User: The target is outer membrane protein assembly factor BamE from Escherichia coli.

Target sequence: CSTLERVVYRPDINQGNYLTANDVSKIRVGMTQQQVAYALGTPLMSDPFGTNTWFYVFRQQPGHEGVTQQTLTLTFNSSGVLTNIDNKPALSGN

Starting minibinder: SDEDEAKLRAMYEDARERIKQEPDPELLVALFEAVVDHIARTRGEANPRVVKLARRYLDELKELAQ

Co-folded model of the target and the binder:
């Protein structure tokens, strides 16, 4: 094993935020923050202004195109219940 | 407000420290950009100064990711 080479293996600091499309498909409106965190891990970033909005990035590999990154934005109400799921490309053309 | 700007700075400072050790810095930039876009949508009319500051921090983070 050559993992001691400087370029081959490093732990990712974003381990909880690298998701598959299958992981995202398990998220449904009505889930609690605890249920979402159990399914996806805690988010790396959230809204700094005290609203309950969580941000994840995941990679998607469309058929004939290279790997793309998509941003998942989850909005929770004041009771900690998921009310909105927004799945947008991370690299926006507009 | 000064409080909102301090929160933005704290988020940026944390992202700046994390990007130094991130093997894929574009991931962190994408997450930060998503937060900035959210701020622009939710606070753009009420607090355009906060949005302008957030976009400036995004540009700085993009430079660090290069």
């Amino acid at each position: 094993c050559s993992t001691l080479e400087r370029v081959v293996y490093r732990p990712d600091i974003n381990q909880g935020n690298y998701l598959t499309a299958n992981d995202v498909s398990k998220i449904r409106v009505g889930m609690t923050q605890q249920q979402v965190a159990y399914a996806l891990g805690t988010p790396l970033m959230s809204d700094p202004f005290g609203t309950n909005t969580w941000f994840y990035v995941f990679r998607q590999q469309p058929g004939h195109e290279g790997v793309t990154q998509q941003t998942l934005t989850l909005t929770f109400n004041s009771s900690g219940v998921l009310t909105n799921i927004d799945n947008k490309p991370a690299l926006s053309g507009n | 407000s000064d409080e909102d700007e301090a929160k933005l700075r704290a988020m940026y400072e944390d992202a700046r420290e994390r990007i130094k050790q991130e093997p894929d810095p574009e991931l962190l930039v994408a997450l930060f950009e998503a937060v900035v876009d959210h701020i622009a949508r939710t606070r753009g009319e009420a607090n355009p100064r906060v949005v302008k500051l957030a976009r400036r921090y995004l540009d700085e983070l993009k430079e660090l990711a290069q």

Advisor: All structures and binding effects here are computed, and only experiments could confirm them.

User: What does H38I/I39L/R41F do to the starting binder?

Advisor: It is predicted to bind far more weakly, so the start remains the parent sequence. On the original helix 2, H38 hydrogen-bonds to target D47 and rests against T53 and F55, I39 touches target P48 and F49, and R41 sits near the target's similarly charged K88. The variant cannot be placed reliably, so its contacts are unknown. Losing the histidine's hydrogen bond may outweigh any relief of repulsion, but the changes cannot be separated.

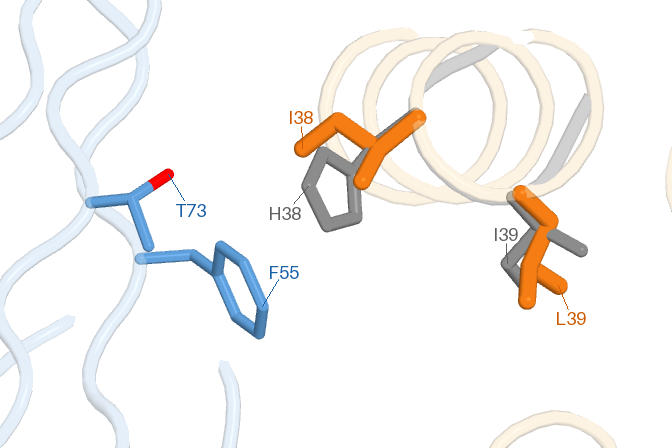
H38I and I39L near target F55 and T73, with the old binder overlaid on the new pose, old side chains gray, new ones orange and target residues blue. In every panel, a dashed line is a polar contact in that particular model; the description keeps to bonds found in a majority of the models.

User: What about I39Y?

Advisor: Predicted affinity is about the same, and the parent sequence stays. Tyrosine keeps the contact with target F49 but gives up P48. Elsewhere, binder R18 and D24 gain hydrogen bonds while some packing disappears, so gains and losses may cancel.

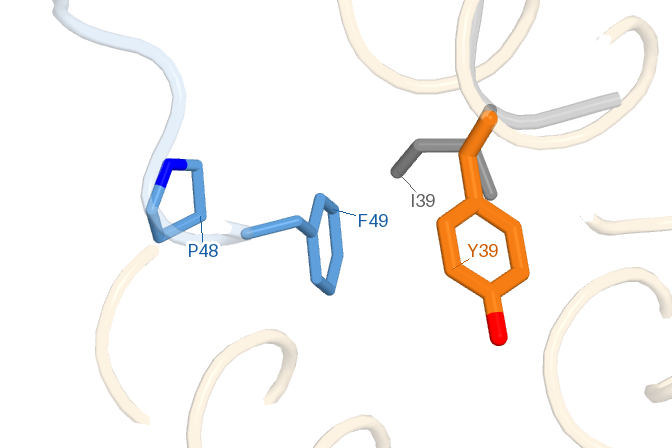
I39Y beside target P48 and F49.

User: How does E26H/L27R/A30I fare?

Advisor: It is predicted to bind slightly more tightly and becomes the parent sequence. On helix 2, L27 lies against target N14 and V57, whereas R27 keeps V57, reaches Y18 and hydrogen-bonds to the N17 backbone. Binder A30 only grazes the surface, while the larger I30 settles against target Q69 and A90. Position 26 goes from brushing target Q69 to no stable contact, and binder R18 gains a hydrogen bond to the target's L44 backbone. The added packing or hydrogen bonding could account for the gain.

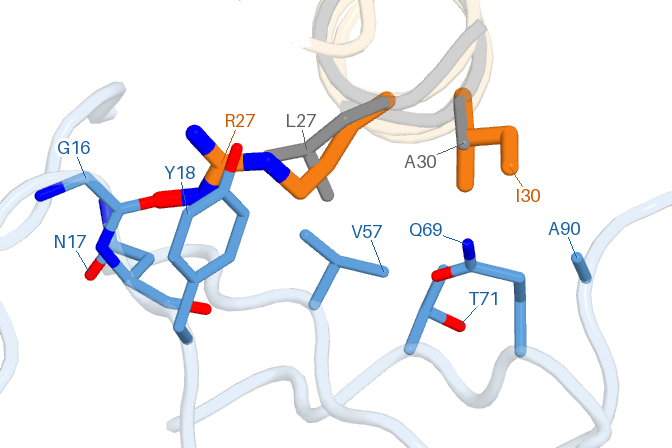
L27R and A30I with target N17, Y18, V57, Q69 and A90.

User: And V35Y/H38Y?

Advisor: Predicted affinity decreases sharply, and the pair is dropped. In the parent sequence, V35 nestles against target M45 and F55, next to binder H38 and its hydrogen bond to target D47. The variant has no dependable pose. Two tyrosines may be too bulky for this patch, though either change could be responsible.

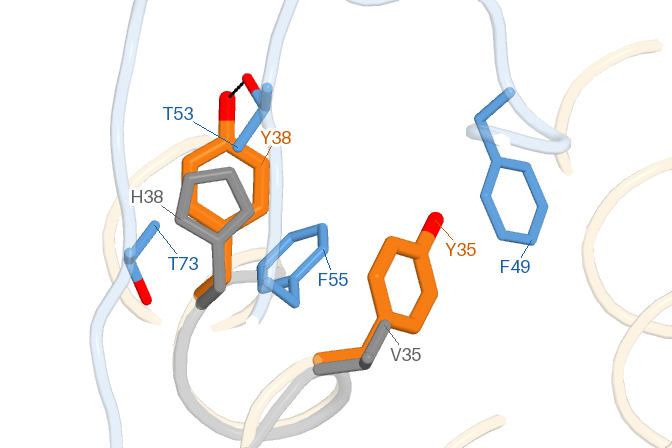
V35Y and H38Y near target F49, T53, F55 and T73, with the old binder overlaid on the new pose.

User: What happens with I30A alone?

Advisor: This change is predicted to impair binding, so I30 stays. Alanine touches target V57 but loses the isoleucine's packing against Q69 and A90. Binder R18 also loses its hydrogen bond to target L44, although binder D37 gains a salt bridge to target K88. In this sequence, at least, the larger hydrophobic side chain seems to fill the space better.

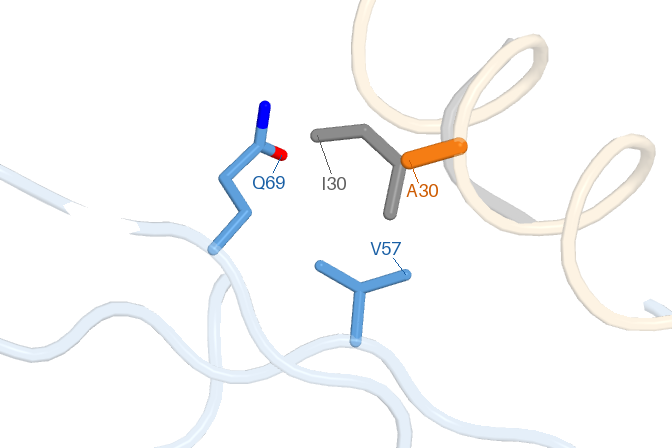
I30A near target V57 and Q69, with the old binder overlaid on the new pose.

User: How does K7R/L31A compare?

Advisor: It is predicted to bind more tightly, and both changes carry forward. L31 on helix 2 spans target L44, M45, F55, Y56 and V57, while alanine keeps only L44 and M45. On helix 1, K7 rests on target F49, whereas arginine just skims P48 and F49. Lost contacts do not readily explain a gain. Perhaps alanine lets the helix sit more comfortably on the target's strands, since binder I30 now reaches target V57, but neither change is isolated.

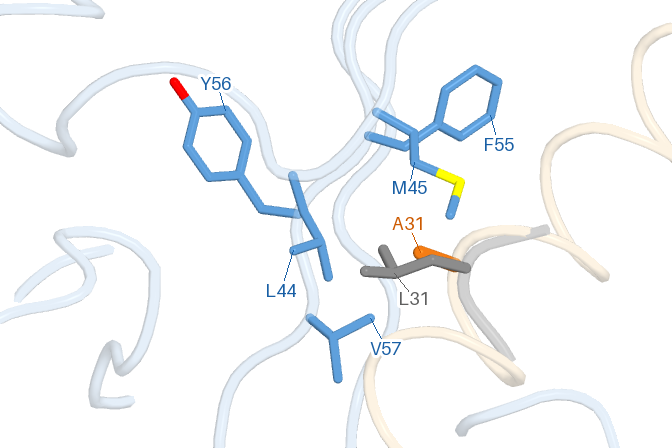
L31A facing target L44, M45, F55, Y56 and V57.

User: What does R27I/A31L/E33W do?

Advisor: This variant is inferior by the score and is set aside. Binder I27 keeps the arginine's contacts with target N17 and V57 but loses L44. Binder L31 regains target F55, and W33 extends from target L91 to S92 and G93. Meanwhile, binder R18 loses its backbone hydrogen bond and I30 leaves target V57. That fits the idea that leucine at 31 disturbs the seating, without proving it.

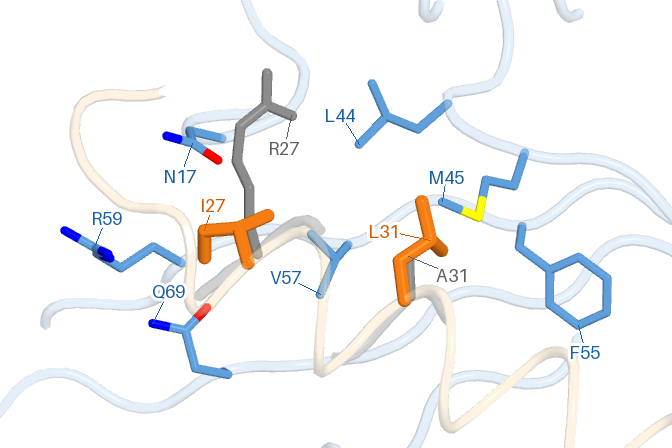
R27I and A31L with target N17, L44, M45, F55 and V57.

User: And V50I?

Advisor: Predicted affinity increases slightly, and I50 joins the parent sequence. Both valine and isoleucine reach from helix 3 to F49 in a target loop. The partner is unchanged, so the extra carbon may simply fit the aromatic ring more snugly.

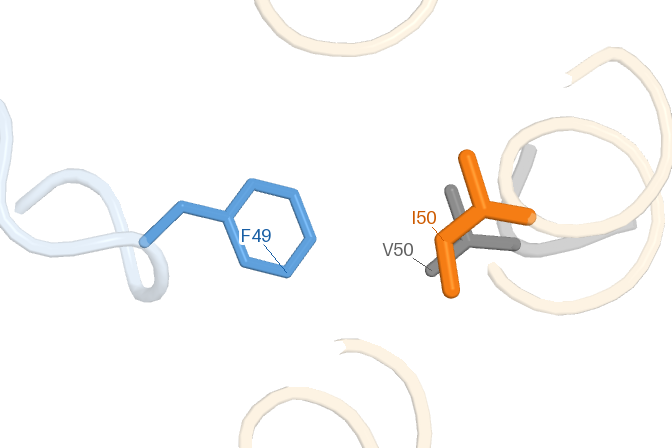
V50I beside target F49.

User: What about R27I/I30A/R43Q?

Advisor: Predicted binding is essentially unchanged, so the parent sequence stands. Binder I27 gives up the hydrogen bond to target N17 and lies against Y18 and L44. Binder A30 keeps target V57 and Q69 but loses A90, and Q43 touches target F49 as arginine does. Since I30A alone is predicted to impair binding in an earlier parent sequence, its cost apparently depends on context or is offset here.

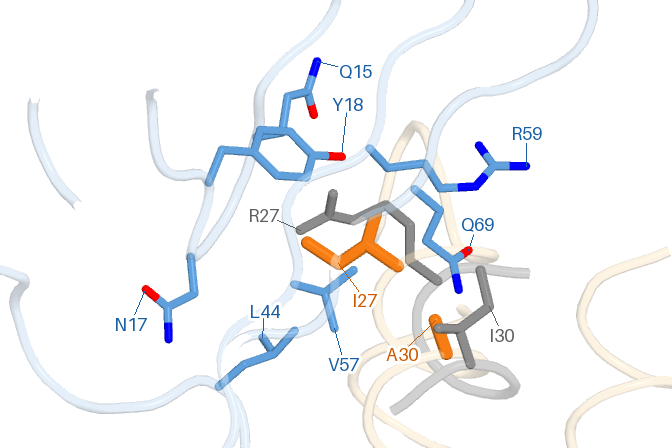
R27I and I30A with target N17, Y18, L44, V57 and Q69.

User: How does R18W/R27K fare?

Advisor: It is predicted to bind more weakly and is not kept. Tryptophan on helix 1 lies against target R10 and L44, but the arginine's hydrogen bond to the L44 backbone is gone. Binder K27 hydrogen-bonds to target N14 in place of the N17 backbone, and binder I30 loses target A90. The missing R18 bond is a plausible cause, though the lysine may contribute.

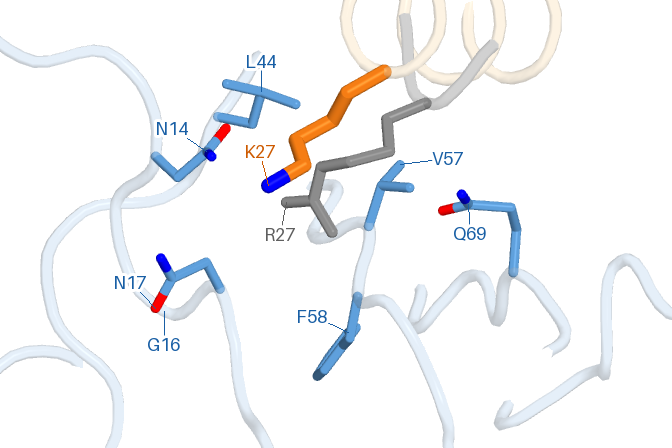
R27K with target N14, N17, L44 and V57.

User: What does R27I do by itself?

Advisor: It is about level by the score, so R27 remains. Isoleucine cannot make the side-chain hydrogen bond to the target's N17 backbone, but it still touches N17 and Y18 and adds L44 and V57. Hydrophobic packing appears to compensate for the polar contact.

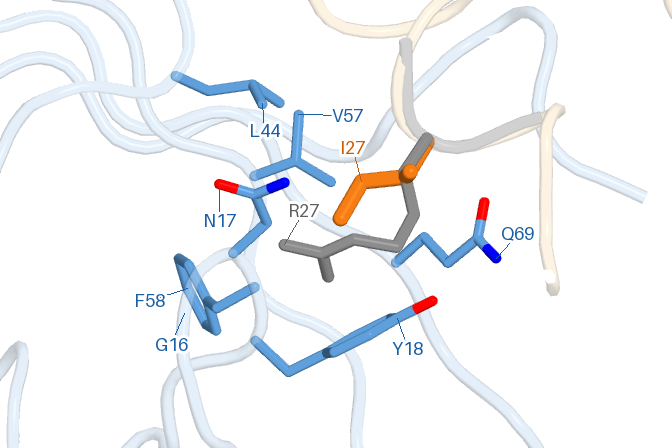
R27I with target N17, Y18, L44 and V57.

User: And M11F?

Advisor: This change is predicted to improve binding slightly and is carried forward. Methionine and phenylalanine both reach from helix 1 to target M45 and P48. A rigid aromatic ring often packs well against methionine and proline, which may explain a small gain with the same partners.

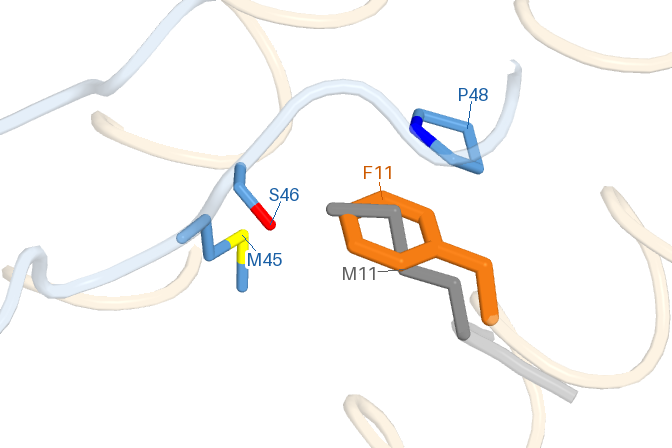
M11F beside target M45, S46 and P48.

User: What happens with Q21R?

Advisor: Predicted affinity hardly moves, and Q21 stays. Neither side chain makes a lasting target contact from this position on helix 1. Contacts shift elsewhere, including a new hydrogen bond from binder E33 to the target's S92 backbone, with no evident net benefit.

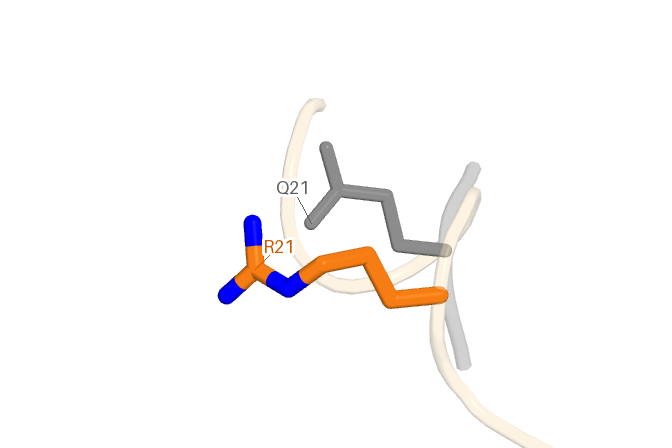
Q21R, with no target residue close enough to be drawn.

User: What about A15V/Q21R?

Advisor: The pair is predicted to bind about as tightly as the parent sequence, which is retained. On helix 1, valine turns the alanine's glancing contact with target M45 into fuller packing, while R21 again finds no stable partner. Other binder residues already surround that methionine, so more coverage may add little.

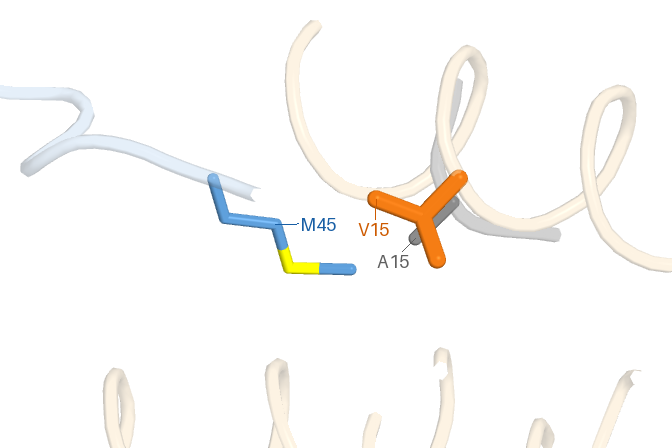
A15V beside target M45.

User: How does E33F compare?

Advisor: It is comparable by the score and is not adopted. From helix 2, phenylalanine keeps the glutamate's contact with target L91 and adds S92. Binder D37 gains a salt bridge to target K88, but binder I30 and H38 lose packing against target A90 and D47, respectively. These shifts may balance out.

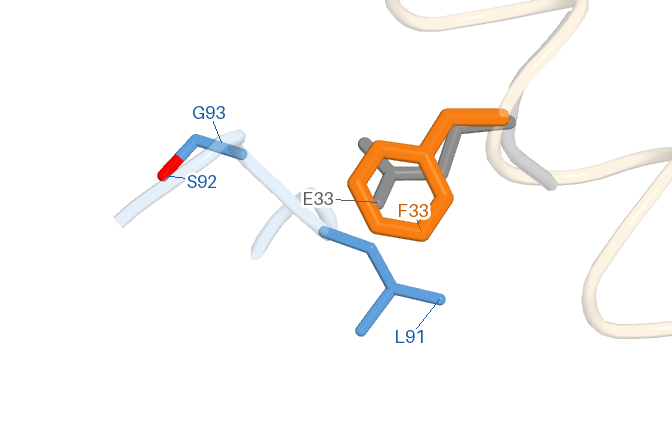
E33F with target L91, S92 and G93.

User: Which design is best overall?

Advisor: The one carrying K7R/M11F/E26H/L27R/A30I/L31A/V50I is predicted to bind far more tightly than the start, with moderate confidence in its modelled interface.

Final sequence: SDEDEARLRAFYEDARERIKQEPDPHRLVIAFEAVVDHIARTRGEANPRIVKLARRYLDELKELAQ

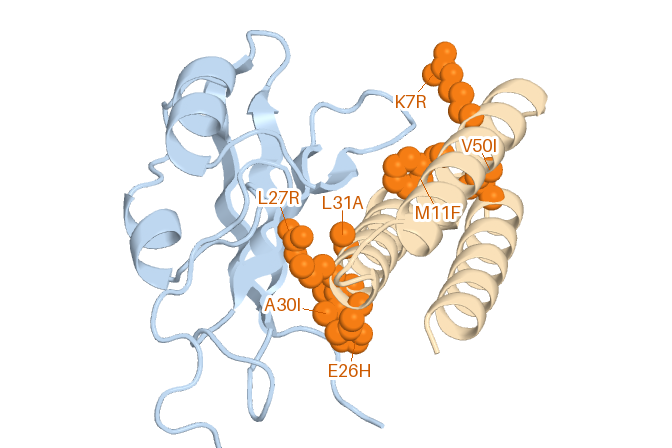
The final complex, with the target pale blue, the binder pale orange and side chains that differ from the start as orange spheres.

User: What does this target want from a binder?

Advisor: The predictions favor a closely fitted hydrophobic face on helix 2. Binder L28, I30, A31, F32, A34 and V35 cover the target's strands around L44, M45, F55 and V57. Isoleucine is favored over alanine at 30 when compared alone, while a small residue seems to suit 31, though that evidence comes from combined changes. Around target M45, P48 and F49, phenylalanine at binder position 11 and isoleucine at 50 each bring a slight predicted gain.

The favored design also keeps hydrogen bonds from binder H38 to target D47 and from binder R18 to the target's L44 backbone, plus a salt bridge from binder D24 to target R59 that no variant probes. Binder position 27 accepts arginine or isoleucine, and larger side chains at 15, 21, 33 or 39 offer no clear benefit.

The predictions argue most strongly against combinations that replace H38 along with its helix neighbors, and less strongly against those that remove R18 or restore leucine at 31.